Researcher: The target is a DUF7668 domain-containing protein from Myxococcota, possibly a single domain of it: MDVKLMGQVRRLIEDLAAGRYAAIAADGRAGRLTEAELRTAVEQYGRTLVPMPSDGERLVAIHEQTSQPDAVTLDVPLWTREEGRSDLTLSVTAIKQGEAYTVEVDDLHVL

The starting design is a nanobody: QVQLQESGGGSVQPGGSLTLSCAASGYTFSRYSMGWFRQAPGKENEGVAAISHNGRYTTYADSVKGRFTISRDNAKDTVYLRMNSLKPEDTAIYYCASQLLYLGFGGNPDYWGQGTQVTVSS

A model of the two together, with the target as the first chain:
Amino acid sequence: MDVKLMGQVRRLIEDLAAGRYAAIAADGRAGRLTEAELRTAVEQYGRTLVPMPSDGERLVAIHEQTSQPDAVTLDVPLWTREEGRSDLTLSVTAIKQGEAYTVEVDDLHVL
Amino acid sequence: QVQLQESGGGSVQPGGSLTLSCAASGYTFSRYSMGWFRQAPGKENEGVAAISHNGRYTTYADSVKGRFTISRDNAKDTVYLRMNSLKPEDTAIYYCASQLLYLGFGGNPDYWGQGTQVTVSS
């Protein structure tokens, strides 16, 4: 995993765990969701999100998109205070722009 | 006005096939996951199949795995349930449902259809 990409994923999770939905939406990381939709999705799950632990990066799954060569899809497991590793998984689209990545939420799903 | 309109229900003999359709209108269908649920007389509503907004994820109830296939056509705002090898226990009213996020059979769908009857009997 590219260190810069993982850094963007961790920052997104930290903002979600801190409830900074407005910041996520304002800088384009909410993807197809509005701020309100993102807030509702996280809050309806009813657990307390925490940052990804240091060894959690090994659980991130990467899928290439054949229709968009600069983009990948990530399945990012989430952690909660109540569960540890949660059944809740964040789907992320990452787009490479030069040496940087932009990340955005695509979906939240439960296994 | 959001509408989900199921069609394709009917009566078939055991081992038969049906394809249900659910036509969506009044909202941006391609932003939503879709699910099929069913309710038999005297039974609780149960999830049958679900599909994410872009089709990447699908979920099936154990009782229908290998027999039923969910698919969607976002250009036609329609979700489908192809049902093969039908059994008497598949007899139910089938409902399509729409939910912003893909939560499988969990969550609380935003919109529901009116239902279509499927009857499997000799």

How does it sit on the target?

Modeller: Every structure and binding outcome here is predicted rather than measured. Numbering is sequential along each chain, with no antibody scheme.

In the nanobody's CDR1, R31 forms a salt bridge with target E37, on a helix, and hydrogen-bonds with target R32, in a loop. In CDR2, H53 hydrogen-bonds to target R32 and D106, R56 pairs with target D75, and Y57 hydrogen-bonds to the target's strand residues D75 and S91. In CDR3, L100 rests against target L33 and E37, and L101 against target L33 and A41, while Y102 lies on target H109.

Researcher: What does R31A+H53R do?

Modeller: It makes the design less likely to bind, by the model, so the start remains our baseline, the best design so far. No reliable pose emerges. Alanine cannot keep R31's salt bridge to target E37, and arginine at 53 would put a positive charge beside target R32, where histidine makes a hydrogen bond. Either swap could be responsible.

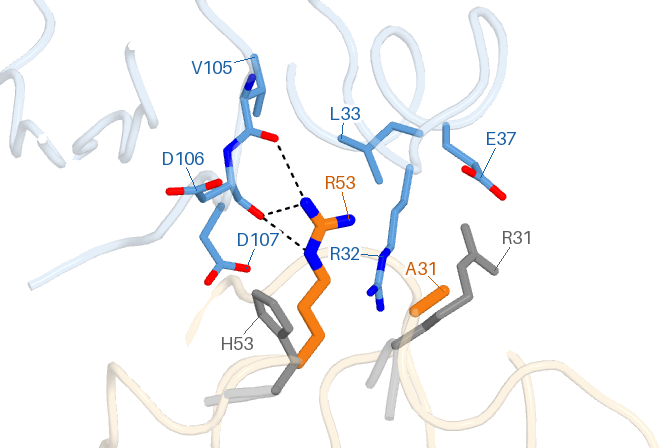
R31A+H53R near target R32, E37 and D106, with old side chains gray, new ones orange and target residues blue. Throughout, dashed lines are the polar contacts of just the one model drawn; the text goes by what most predictions agree on, which may be fewer bonds.

Researcher: And N108E, in CDR3?

Modeller: The score is about level, and the baseline stays. Neither asparagine nor glutamate holds a contact with the target here. Elsewhere, binder N54 gains a hydrogen bond to target D106, without evident benefit.

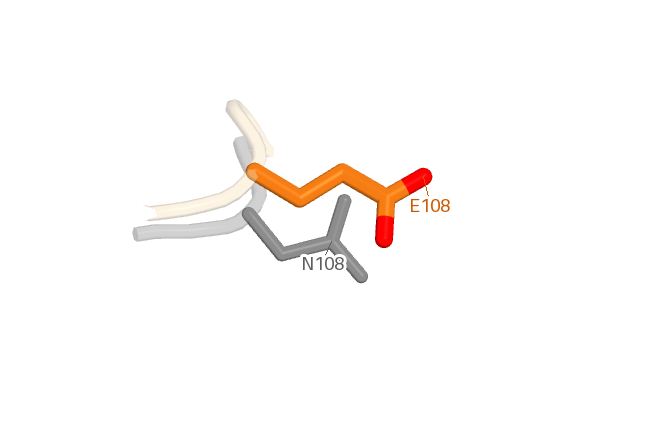
N108E, with no target residue close enough to draw.

Researcher: How about N54S+Q99D?

Modeller: That pair is inferior by the score. Binder N54 only grazes target D106, and binder Q99 has no lasting contact. The variant cannot be placed with confidence, so the contacts leave the decline unexplained.

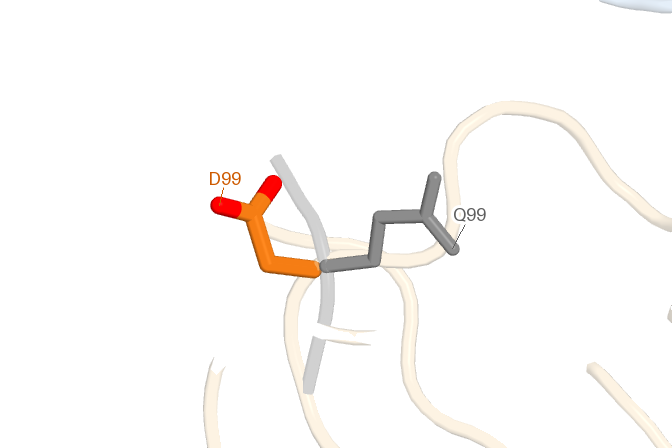
Q99D laid onto the earlier pose, with no target residue near enough to show.

Researcher: What happens with Y102R?

Modeller: It is about as likely to bind as the baseline, by the model, and is not kept. Tyrosine lies on target H109 and hydrogen-bonds through its backbone to target D107, whereas arginine only skims target residues 107 to 110. Binder L100 also loses its backbone bond to target R32. Those contacts seem dispensable.

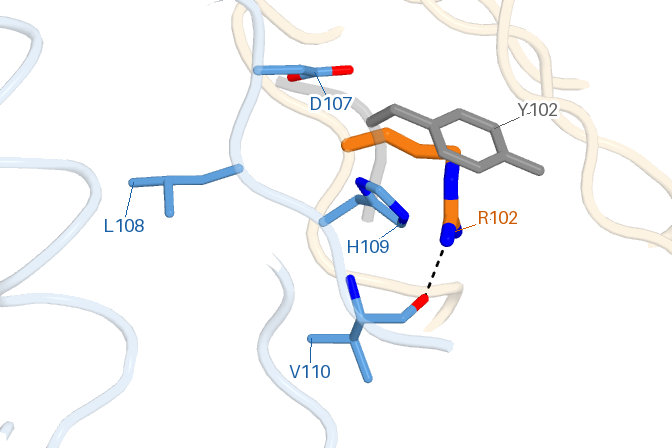
Y102R beside target D107, L108, H109 and V110.

Researcher: And Y102E at the same position?

Modeller: This one is superior by the score and becomes the baseline. The tyrosine's contacts and L100's backbone bond go again, but E102 gains a backbone-to-backbone hydrogen bond with target V110. That pairing with a target strand, which arginine does not make, plausibly matters more than the new charge.

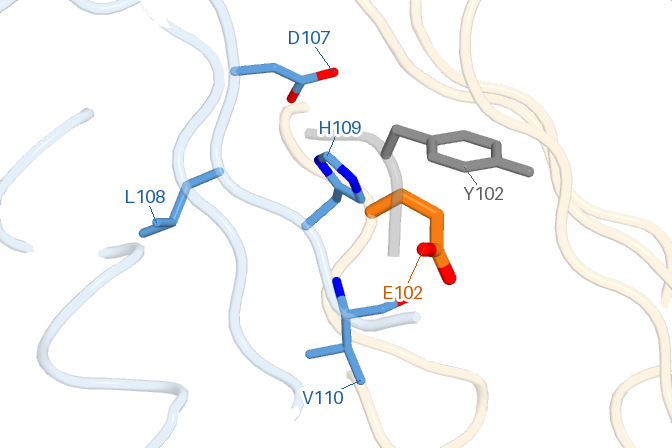
Y102E alongside target D107, H109 and V110.

Researcher: What comes of Y57N+L101F?

Modeller: Binding becomes far less likely, by the model. N57 still touches target H109 but loses the hydrogen bonds and packing with target D75 and S91, probably for lack of reach. F101 keeps contact with target L33 and A41 but loses target D107. This round cannot separate the two costs.

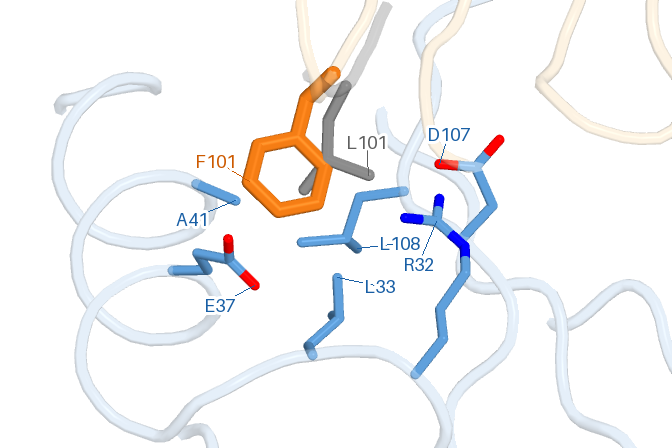
L101F among target L33, A41 and D107.

Researcher: What about Y57D+L103P?

Modeller: The score rates it far inferior, and there is no dependable pose. Aspartate would replace Y57's hydrogen bond to target D75 with a like charge. Proline replaces a CDR3 leucine resting on target A41 and restricts the loop's backbone. Both are plausible liabilities.

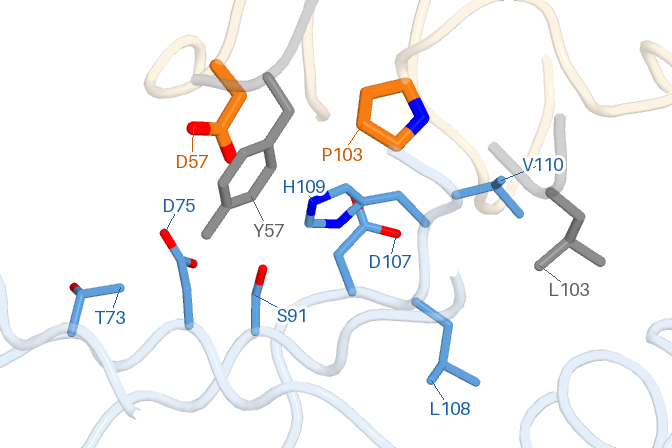
Y57D+L103P with target D75, S91, H109 and V110.

Researcher: How does R31K+L101S fare?

Modeller: By the model, it is far less likely to bind, with no settled placement. Lysine keeps the charge that suits target E37 but may not reproduce arginine's hydrogen-bonding geometry. Small, polar serine would give up L101's hydrophobic contact with target L33 and A41.

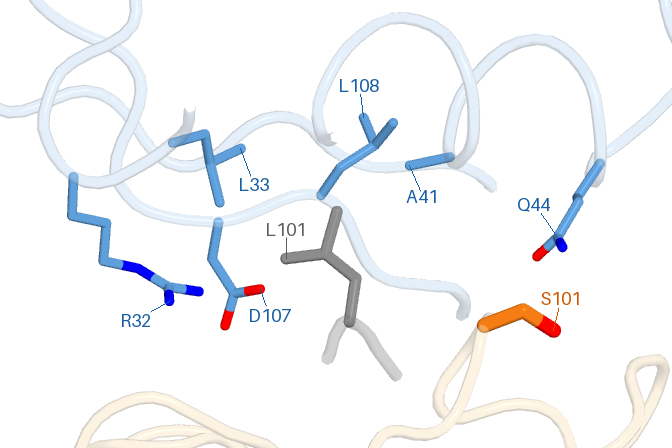
L101S overlaid on the earlier pose, near target L33, A41 and D107.

Researcher: What does E102F give?

Modeller: The score hardly moves, so E102 stays. Phenylalanine keeps the backbone pairing with target V110 and recovers the tyrosine's contacts with target D107 and H109, while binder L100 regains its bond to target R32. That such different side chains tie suggests their shared backbone bond is what counts.

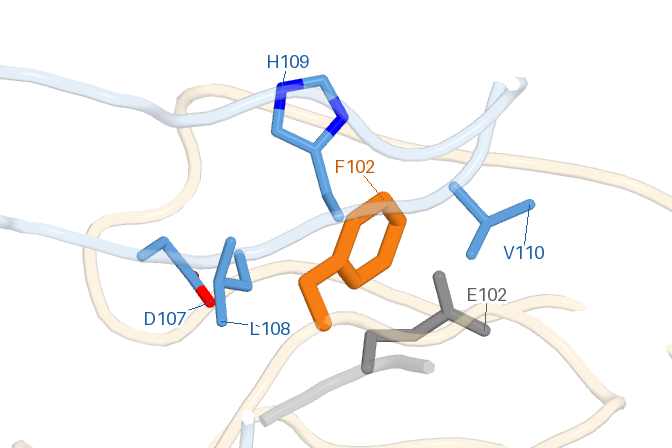
E102F next to target D107, H109 and V110.

Researcher: And E102I+N108E?

Modeller: The model makes this design far more likely to bind, and both swaps enter the baseline. I102 keeps the bond to target V110 and adds hydrophobic contact with target L111. Around it, binder Y57 also reaches target L111, L103 settles on target H109, and G104 pairs its backbone with target V110.

Isoleucine favors an extended backbone, which may help CDR3 lie along the target strand. E108 still holds no contact and was neutral alone earlier, so I102 is the likelier cause, though it is not tested separately.

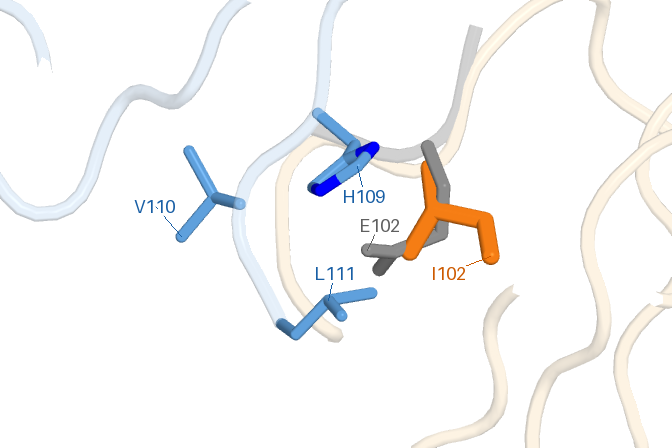
E102I beside target H109, V110 and L111.

Researcher: What is the result of R31E+T58N?

Modeller: It is far inferior by the score. E31 keeps only its backbone bond to target R32, and the salt bridge with target E37 disappears, as expected of a charge reversal. Position 58 loses a faint touch on target L111. Binder Y57 and T59 also leave that leucine, and Y57 loses its bond to target S91, so the disturbance spans both loops.

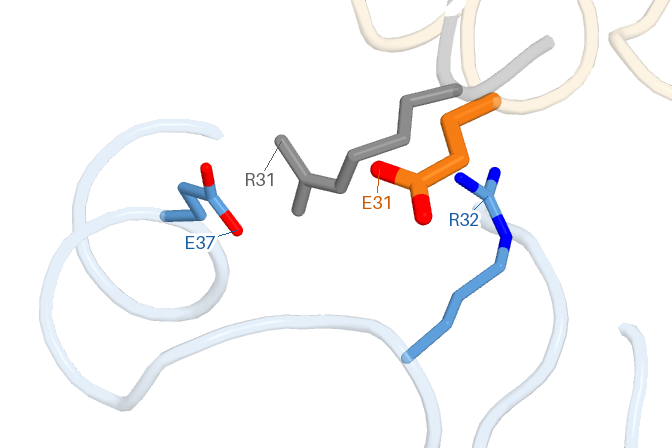
R31E with target R32 and E37.

Researcher: Where does Y57S+L100F land?

Modeller: Far below the baseline by the score, and without a trustworthy pose. Serine has a hydroxyl but presumably cannot span target D75, S91, H109 and L111 as tyrosine does. Phenylalanine may also crowd the spot where L100 meets target E37.

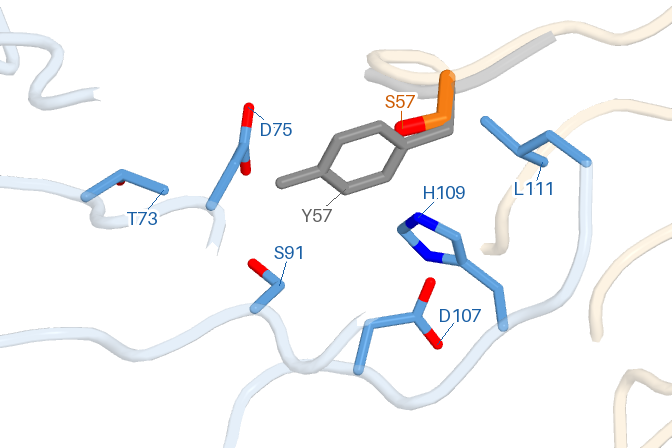
Y57S laid onto the earlier pose, near target D75, S91, H109 and L111.

Researcher: What about R56H+Y57V?

Modeller: This variant is far less likely to bind, by the model. H56 loses arginine's contacts with target H63 and T73. V57, with no side-chain group for hydrogen bonding, retains only target H109. CDR3 loosens too, losing contacts with target H109 and L111 and G104's bond to target V110, which suggests the two loops support each other.

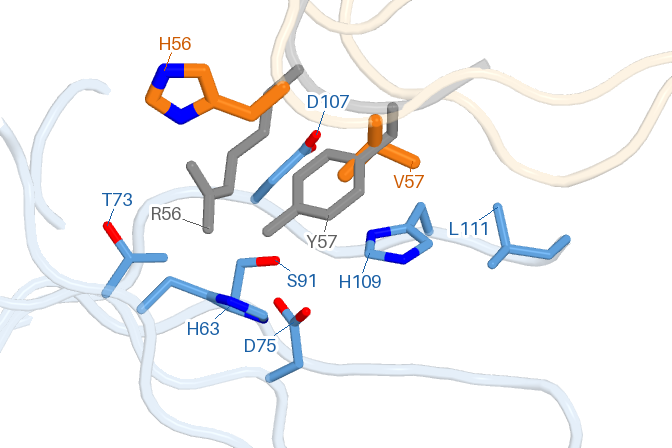
R56H+Y57V among target H63, T73, D75, S91 and H109.

Researcher: And R31E+Y57V together?

Modeller: The combination scores as far inferior. E31 again lacks the salt bridge to target E37, and V57 again holds only target H109. Binder T59 and I102 both come away from target L111. The losses echo earlier rounds, but neither swap is isolated.

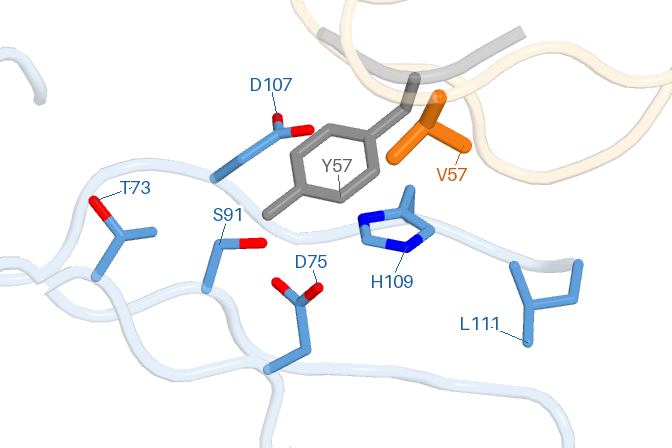
Y57V near target D75, S91, H109 and L111.

Researcher: What does L103E+G104D do in CDR3?

Modeller: It leaves binding far less likely, by the model, and the pose uncertain. In the baseline, L103 lies on target H109 and G104 bonds to the backbone of target V110. Losing leucine's nonpolar surface or glycine's flexibility could undo that arrangement, and added acids may suit this already acidic target face poorly.

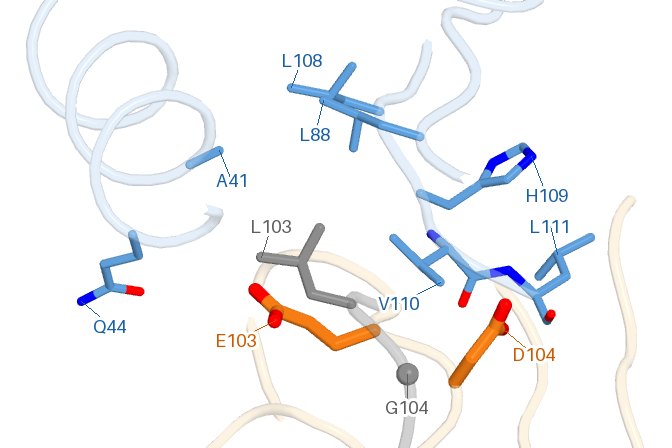
L103E+G104D overlaid on the earlier pose, near target A41, H109 and V110.

Researcher: How does S33A+Q99M compare?

Modeller: It comes out superior by the score, and both swaps are carried forward. Neither binder position, 33 in CDR1 or 99 in CDR3, has a stable target contact before or after, so contacts do not explain the gain. The less polar side chains might help the loops hold their shape, but that is conjecture.

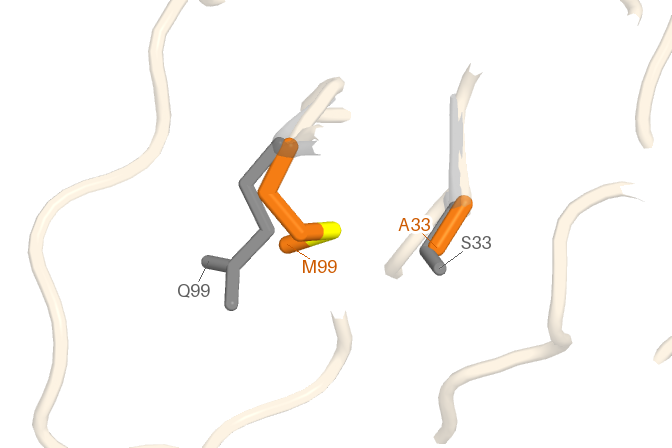
S33A+Q99M, with no target residue within drawing range.

Researcher: What happens with T59W+I102V?

Modeller: By the score, the result is far inferior. Both positions still touch target L111, and V102 keeps its bond to target V110. However, binder G104 loses its own bond there and L103 shifts from target H109 to L108, while a new salt bridge from binder R56 to target D75 fails to compensate. The bulkier tryptophan or the shorter valine may displace CDR3.

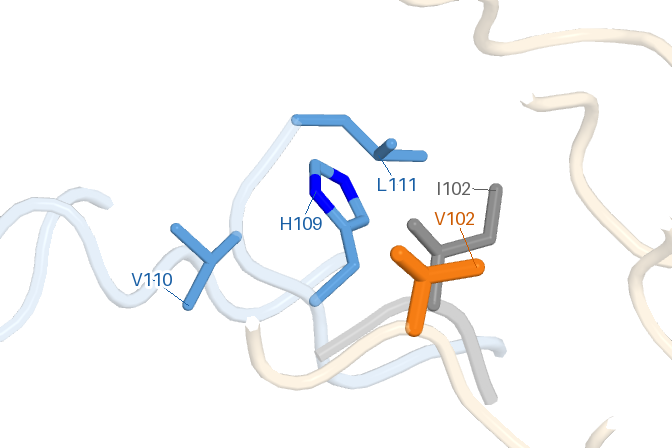
I102V alongside target H109, V110 and L111.

Researcher: And L101F on its own?

Modeller: The model finds it less likely to bind. Leucine now only brushes target L33, A41, D107 and L108, and phenylalanine presses against them all, but binder L103 loses contact with target A41. The larger ring may gain its contacts at its neighbor's expense.

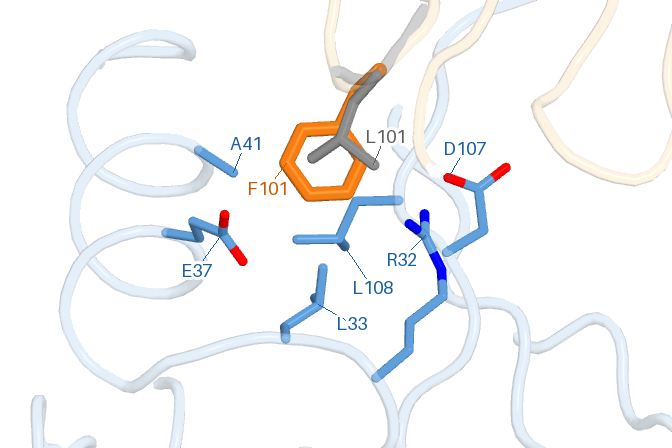
L101F amid target L33, A41, D107 and L108.

Researcher: What about N54D+R56T?

Modeller: That design is far inferior by the score. In the baseline, target D106 takes a hydrogen bond from N54 and a salt bridge from R56, which also bonds to target T73. D54 instead sets a negative charge beside that aspartate, and T56 holds no contact. Binder Y57 also loses its bonds to target D75 and S91. Repulsion and lost charge pairing could both contribute.

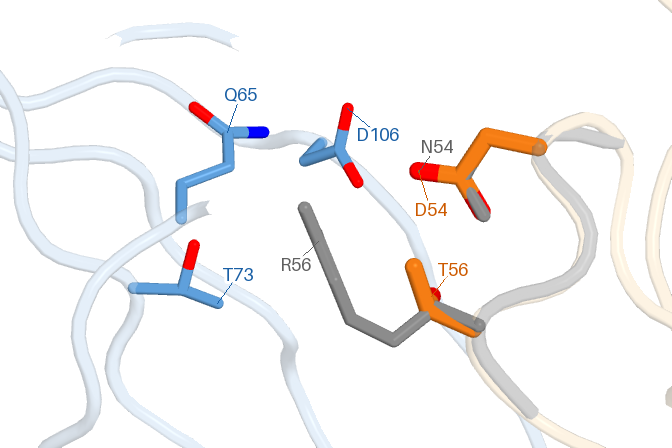
N54D+R56T near target Q65, T73 and D106.

Researcher: Which design is best overall?

Modeller: The one carrying S33A+Q99M+Y102I+N108E. By the model, it is far more likely to bind than the start, and its interface is predicted with confidence.

Its sequence is: QVQLQESGGGSVQPGGSLTLSCAASGYTFSRYAMGWFRQAPGKENEGVAAISHNGRYTTYADSVKGRFTISRDNAKDTVYLRMNSLKPEDTAIYYCASMLLILGFGGEPDYWGQGTQVTVSS

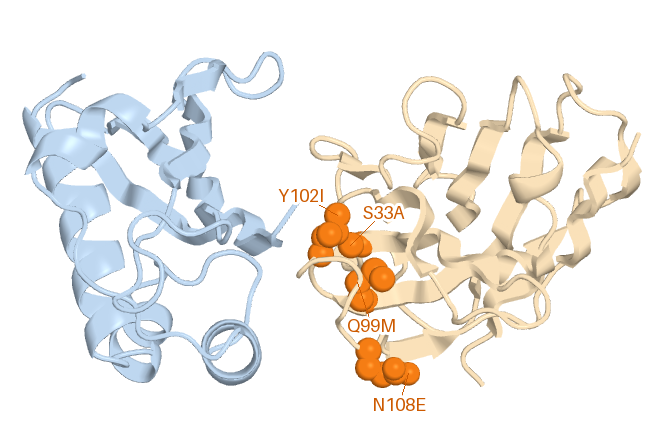
The final complex, with the target pale blue, the binder pale orange and side chains that differ from the start as orange spheres.

Researcher: So what does this target want from a binder?

Modeller: The predictions favor a CDR3 whose backbone pairs with target V110 through positions 102 and 104, with isoleucine at 102 against target L111 and glycine at 104. Leucines at 100, 101 and 103 suit the surface around target L33, A41 and H109.

In CDR2, they favor Y57, whose ring and hydroxyl together engage target D75, S91, H109 and L111, with T59 beside that leucine and H53 against target R32. The target's acids call for positive charges or hydrogen-bond donors: R31 for target E37, and N54 and R56 for target D106. Away from the interface, binder A33 and M99 are favored as a pair.

The predictions argue against acids facing those target acids, small residues at 57, phenylalanine at 101, and changes that pull CDR3 off the target strand. Most of these warnings come from paired swaps, so the blame on any one residue remains an inference.